# Substitutions in a minibinder for a streptococcal Rgg regulator

The target is an Rgg/GadR/MutR family transcriptional regulator from Streptococcus.

Target sequence: MEAREKFRAIRKQRKLSLKQLASIAGSATSISDFENGKTMLSNDVLLELLSYMIVEVNEFFEWDYFYKSDFFTQVNHLQKAIADGNQEELFSLTQVFETLASSQGQYIYHIISLTIAIVLAKLQGKEPDQEIIAELTDYFFSIDYWTNLDIGLSGNVVSFLTADTLALLATDILKELNSEPRNNLDRIKYDTLLNCLSVLLSRKEKSLSQTLLNHLKQVSLPHYFAYEKLALLELEASFDYLWQDRSEAKRQHQQVLSAITLLFSAEEAKQWHEEFEKIVS

Starting minibinder: SEPAKLYRLMAPGLSIPERQLALIIIRREVLGIMSPRSDKNVDENDPVYQRILARYRAAKAKLAAE

Structure prediction before any mutation:
Amino acid sequence: MEAREKFRAIRKQRKLSLKQLASIAGSATSISDFENGKTMLSNDVLLELLSYMIVEVNEFFEWDYFYKSDFFTQVNHLQKAIADGNQEELFSLTQVFETLASSQGQYIYHIISLTIAIVLAKLQGKEPDQEIIAELTDYFFSIDYWTNLDIGLSGNVVSFLTADTLALLATDILKELNSEPRNNLDRIKYDTLLNCLSVLLSRKEKSLSQTLLNHLKQVSLPHYFAYEKLALLELEASFDYLWQDRSEAKRQHQQVLSAITLLFSAEEAKQWHEEFEKIVS
Amino acid sequence: SEPAKLYRLMAPGLSIPERQLALIIIRREVLGIMSPRSDKNVDENDPVYQRILARYRAAKAKLAAE
């Protein structure tokens, strides 16, 4: 359904006239022309009218519309290739993004290609190029507004960053984290911070781990962040095993494994147990 | 954030080891969080360390003026 058709449908089902909306923003003529496909509304007018009708931007603009563009299609292929550990596809995507960087004159495609190089090094068990890490670090600390893309890119390099870099990175992400997260961006931010905590724990960074753990525990997670709640409990158990109360940590770890077995699988619970053993060894 | 802005001001022209010192200094001076593992190899009497520390103080003063 086109945006103009969706807007008209919502307006009519809410029993709103063009005149009523025009009293909020725009004009009856401009709103009518938008609904009829003659013109577009300005962003300010459209957003003000959607807000007045209590319609969120993300439900008005369908998810699939944004992911059908050529640029988002390549990012989606990258996300899948990373998740699958598909080295051949990752190498092919390096070439795609370097070509895009050149042809579009856009620095972000170069940053994406550098991130792929780090992911490939990780999959191959190799040490990453430190010049690449330095350039990525400079980029991440140049960010004033963290997008989904930026958070996702940083999450792929966390395991190669020094504790000092992780401390600064986590501080930036925490500053922008909603104390009551609910959307996908909030979830990705929280997941990246959990990853940072896991790395700090595996490196036995007590003070940094304690600080990050305490902050994450203060975030009020919604019920549908069940994975994140279990991951936080597991990482808390890891911290307590290393530095607080080993007996309680083992009990909490077993409770988490039971929940993972119930919700997901015995195979995943085994992976969580192995990861716990690695962190606390 | 302030730590990121400080790094942004300090990093241009620094080598990779000097950038790592900048990050260590920001963690110590701004975040105030200990990392004995990171700190054990830091020599505060090293002229390089003192040069990066001075760079930090200049960046801090510049941000305070804004």

Every structure and binding effect described here is computed rather than measured.

## I26E and R27M

In the binder's second helix, Ile26 rests against target Leu168, while Arg27 touches target Ala167 and forms a salt bridge with target Asp164. Do I26E and R27M improve complementarity at the interface?

No, predicted binding worsens sharply, and the mutant cannot be placed reliably on the target. Putting a charge beside a leucine and removing a salt bridge could each be costly. The starting design remains the incumbent, the best so far.

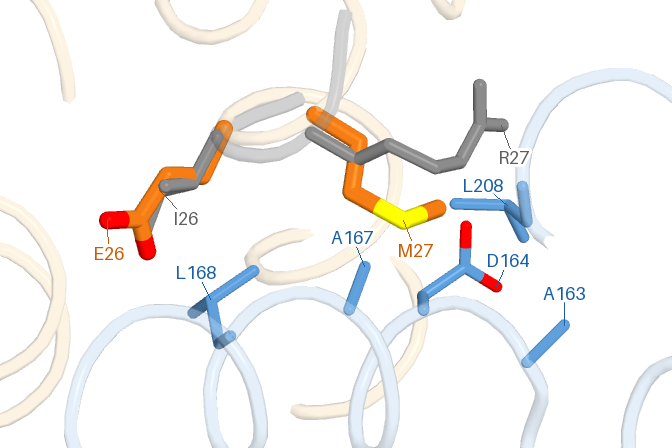
R27M and I26E are overlaid on the earlier pose near target Asp164, Ala167 and Leu168, with old side chains gray, new ones orange and target residues blue. Here and below, any dashes link polar atoms that lie close in one sampled model; the discussion ignores those that don't recur across predictions.

## A4L and Q20N

Ala4, in the binder's first helix, lies against target Phe141. Gln20, in the second, hydrogen-bonds to target Thr162 and Asp164. What's the verdict on A4L with Q20N?

Unfavorable: predicted binding is far weaker, with no trustworthy pose. Leucine may crowd the phenylalanine, or the shorter asparagine may fall short of glutamine's partners.

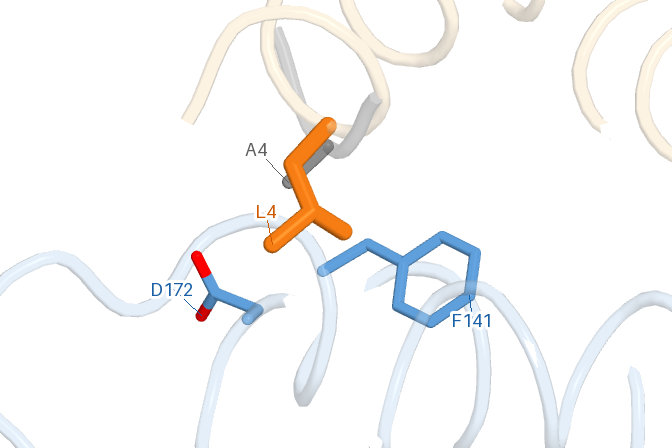
A4L is shown with target Phe141 and Asp172.

## A11P, Q20R, M34Q and S38V

Besides replacing Gln20, this mutant changes first-helix Ala11, which grazes target Asp138, and two binder loop residues. Met34 brushes target Ser207 and Leu208, and Ser38 hydrogen-bonds to target Asp164. Is this a better binder than the incumbent?

No, it is predicted to be much poorer, and its position is uncertain. Proline can disrupt a helix, valine cannot make serine's hydrogen bond, and arginine may not fit glutamine's site. Any of these could be responsible.

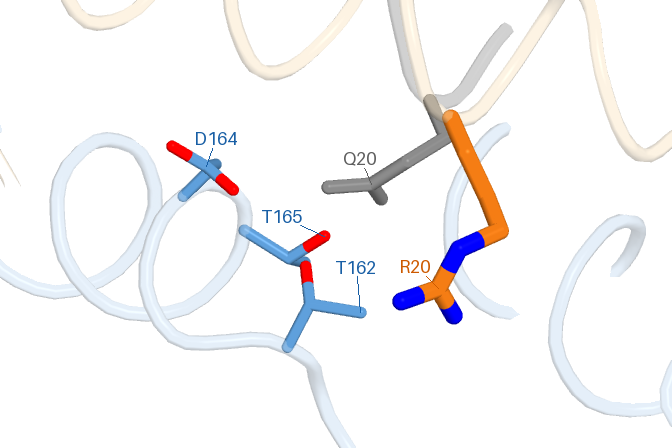
Q20R is overlaid on the earlier pose beside target Thr162, Asp164 and Thr165.

## Y7N and I16W

Tyr7, in the binder's first helix, covers target Thr137, Asp138 and Phe141 and hydrogen-bonds to the aspartate. Second-helix Ile16 meets target Gln130 and Glu131. Do Y7N and I16W make a better fit?

No, modelled binding drops steeply and no dependable pose emerges. Asparagine gives up a broad aromatic surface, while tryptophan may be too bulky for its site.

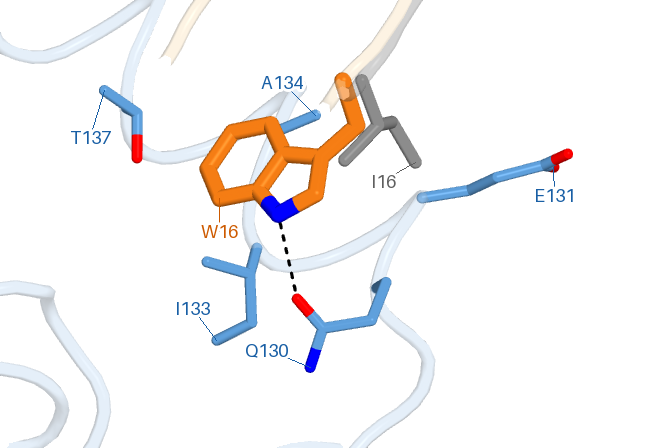
I16W is shown among target Gln130, Glu131, Ile133, Ala134 and Thr137.

## I16L and L23Y

Ile16 changes again, now alongside Leu23, which sits against target Thr165 from the same binder helix. How do I16L and L23Y fare?

Unfavorably: predicted binding is weaker. The binder shifts, with Leu16 against target Ile133 and Thr137. Tyr23 touches target Phe141, Thr165 and Leu168 and hydrogen-bonds to target Asp172. The large ring may force this rearrangement, so its extra contacts need not mean a better fit.

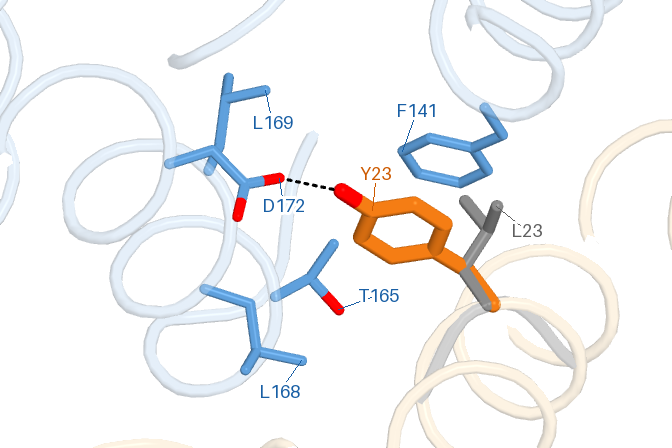
L23Y is shown near target Phe141, Thr165, Leu168 and Asp172, with the old binder overlaid on the new pose.

## M34P and R37E

In the binder's loop, Met34 only skims target Ser207 and Leu208, and Arg37 does the same to target Arg203 and Glu205. Would M34P with R37E outperform the incumbent?

Yes, it is the better binder in the prediction, and both substitutions carry forward. Pro34 settles against target Ser207, while Glu37 barely reaches target Glu205. Elsewhere, binder Leu23 gains target Phe141 and binder Arg27 loses target Ala167. Proline may steady the loop, though neither substitution is tested alone.

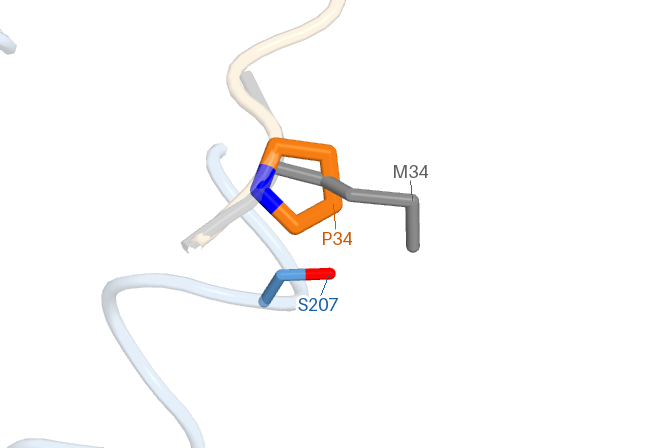
M34P is shown beside target Ser207.

## P3Y and Q20E

Pro3, early in the binder's first helix, leans on target Leu168, and Gln20 still bonds to target Thr162 and Asp164. Do P3Y and Q20E improve complementarity?

No, predicted binding worsens. Tyr3 touches target Leu168 and Thr171, but Glu20 loses both hydrogen bonds and merely brushes target Gln130. Glutamate lacks the amide's donor group and would be repelled by the aspartate, making it the likelier culprit.

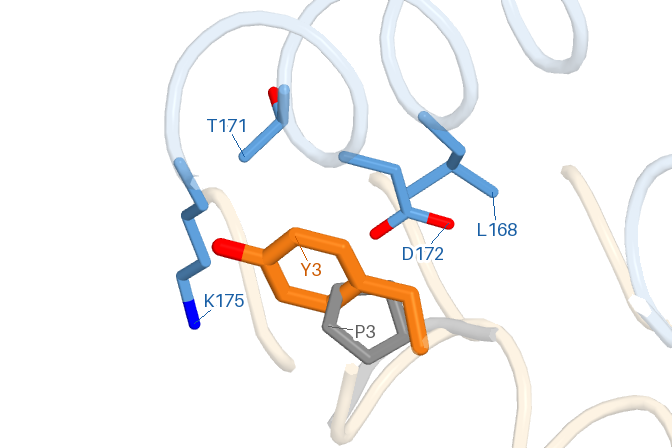
P3Y is shown with target Leu168, Thr171, Asp172 and Lys175.

## I33E and E66Q

The binder's loop residue Ile33 nestles against target Ser207, Leu208 and Thr211. Its terminal Glu66 has no lasting target contact. What's the verdict on I33E with E66Q?

Indifferent: no real change is predicted, and the incumbent stays. Glu33 hydrogen-bonds to target Ser207 and Thr211 while still touching Leu208, and Gln66 remains free. Polar bonds may offset the lost hydrophobic surface.

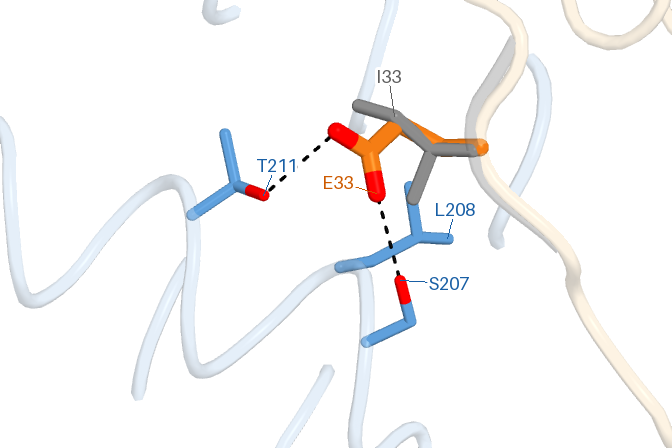
I33E is shown with target Ser207, Leu208 and Thr211.

## Y7F and P34D

Binder Tyr7 offers its ring to target Phe141 and its hydroxyl to target Asp138, while binder Pro34 touches target Ser207. Is the Y7F and P34D version the better binder?

No, the two are computed to be on par, so neither substitution is kept. Phe7 retains only target Phe141, and Asp34 grazes target Ser207 and Leu208. Binder Arg19 gains a hydrogen bond to the backbone of target Ala134, which may compensate. Neither the hydroxyl nor the proline appears essential.

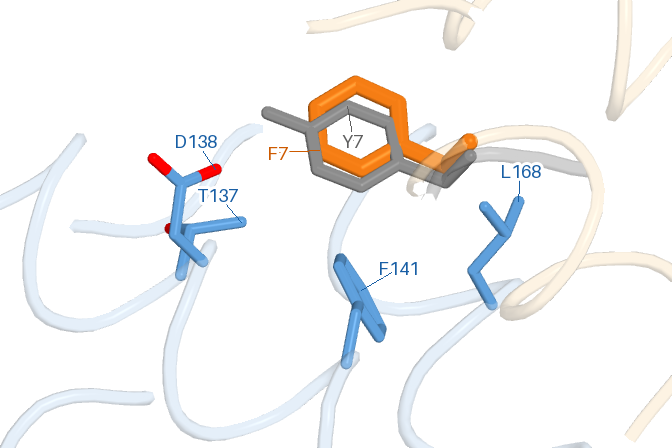
Y7F is shown with target Thr137, Asp138, Phe141 and Leu168.

## S1D and A11R

Ser1, at the binder's tip, hydrogen-bonds to target Asp172, while Ala11 hardly reaches target Asp138. Do S1D and A11R improve the interface?

Yes, predicted binding improves, and this mutant becomes the incumbent. Asp1 makes no steady contact, but Arg11 lies against target Asp138 and forms a salt bridge with it. That charge pair plausibly outweighs the loss at the tip.

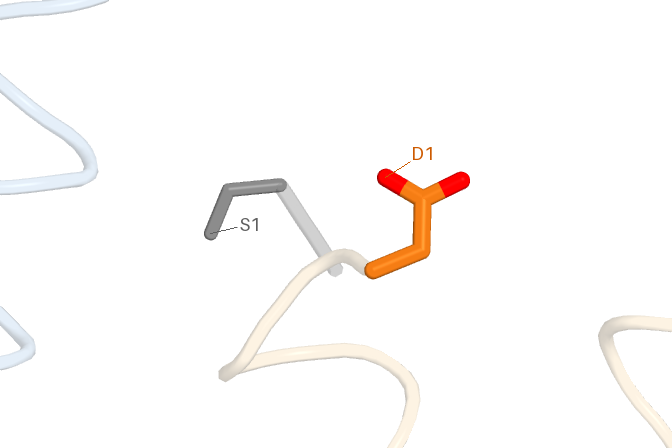
S1D is shown with the old binder overlaid on the new pose and no target residue close enough to draw.

## Q20L, I24E, I33V and R55L

Binder Gln20 and Ile24 both meet target Asp164, and Ile33 occupies the patch around target Leu208. Arg55, in the binder's third helix, has no steady target contact. What's the verdict on Q20L, I24E, I33V and R55L together?

Unfavorable: predicted binding is far weaker, and the binder adopts another pose. Leu20 and Glu24 lose touch with the target, Val33 moves to target His223 and Lys229, and Leu55 brushes target Leu262. Removing hydrogen bonds and placing an acid beside the aspartate may dislodge the second helix.

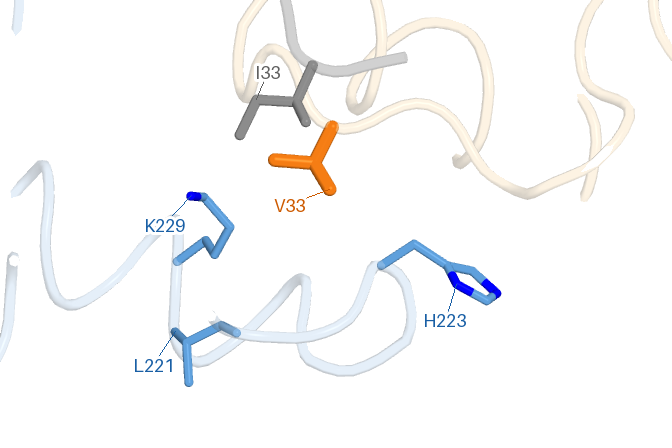
I33V is shown near target Leu221, His223 and Lys229, with the old binder overlaid on the new pose.

## R19E and I33Y

Arg19, in the binder's second helix, forms a salt bridge with target Asp138, and Ile33 touches target Ser207, Leu208 and Thr211. Does R19E with I33Y beat the incumbent?

No, it is expected to bind far more poorly. Glu19 touches target Ala134 and brings negative charge close to target Asp138. Tyr33 keeps only target Thr211, and binder Gln20 loses its bond to target Asp164. Repulsion is a likely cause, though the bulky ring may contribute.

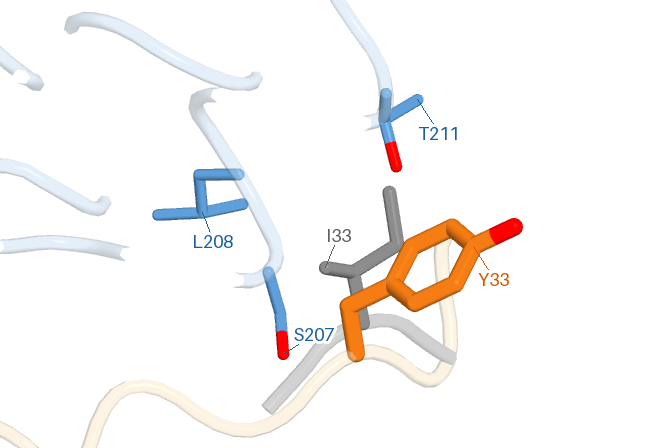
I33Y is shown with target Ser207, Leu208 and Thr211.

## I24V and I33V

Binder Ile24 rests on target Asp164, and Ile33 spans target Ser207, Leu208 and Thr211. Does trimming both to valine improve complementarity?

No, predicted binding is essentially unchanged, and the incumbent stands. Val24 keeps its contact, while Val33 gives up only target Thr211. Both sites seem to tolerate a smaller branched side chain.

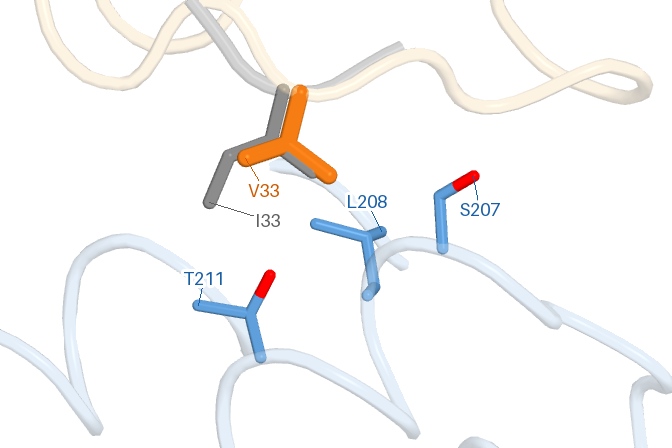
I33V is shown beside target Ser207, Leu208 and Thr211.

## D1S, P3I, I33V and P36E

At the binder's tip, Asp1 has no steady partner and Pro3 touches target Leu168. In its loop, Ile33 lies by target Leu208 and Pro36 skims target Glu205. How do D1S, P3I, I33V and P36E fare together?

Favorably: predicted binding is stronger, and all four are kept. Ser1 regains its hydrogen bond to target Asp172, Ile3 reaches target Phe141, Leu168 and Thr171, and Val33 holds target Ser207 and Leu208. Glu36 hydrogen-bonds to the backbone of target Lys206. The backbones of Glu36 and Glu37 also bond to target Glu205, despite the like charge between it and Glu36. Broader hydrophobic contact and a better anchored loop may both help.

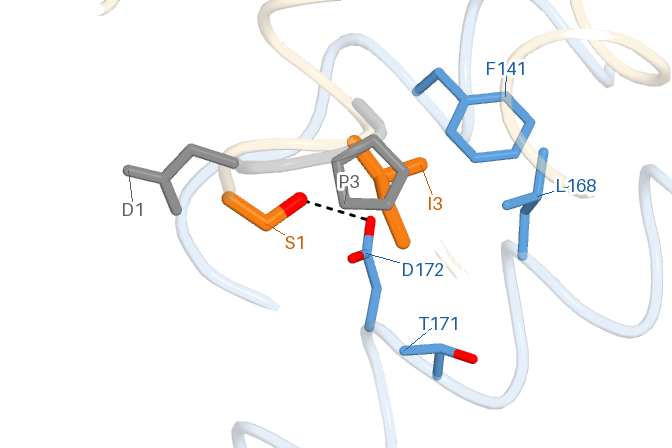
P3I and D1S are shown with target Phe141, Leu168, Thr171 and Asp172.

## The overall best design

Final sequence: SEIAKLYRLMRPGLSIPERQLALIIIRREVLGVPSEESDKNVDENDPVYQRILARYRAAKAKLAAE

This design carries P3I, A11R, I33V, M34P, P36E and R37E. It is predicted to bind far better than the starting design, and its interface is modelled with confidence.

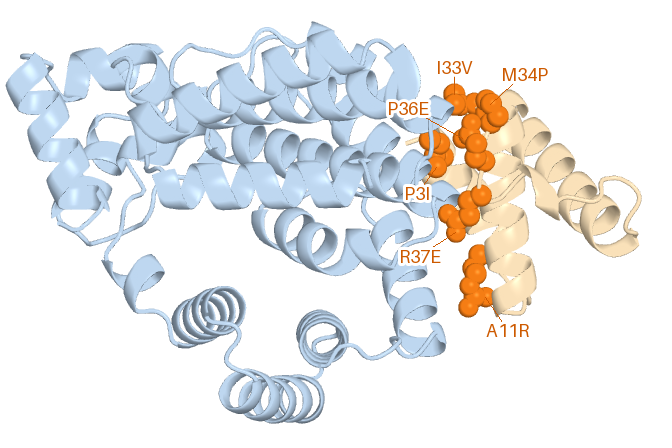
The final complex shows the target in pale blue and the binder in pale orange, with side chains that differ from the start as orange spheres.

## What this target wants

The predictions favor hydrophobic cover for target Phe141 and Leu168, supplied by binder Ile3, Ala4, an aromatic ring at position 7, Leu23, Ile26 and Leu31. They also favor arginines facing the target's acids: binder Arg11 and Arg19 at Asp138, Arg8 at Asp144, and Arg27 at Asp164.

Binder Gln20 looks worth keeping for its bonds to target Thr162 and Asp164. Every mutant that replaces it fares worse, although each carries other changes. Serines at binder positions 1, 35 and 38 add further hydrogen bonds. The loop is otherwise fairly permissive, accepting isoleucine, valine or glutamate at 33 and proline or aspartate at 34.

The predictions discourage acids at binder positions 19, 20, 24 and 26, bulkier residues at 4, 16, 23 and 33, and proline at 11. Because substitutions always come in groups here, each of these warnings is an inference.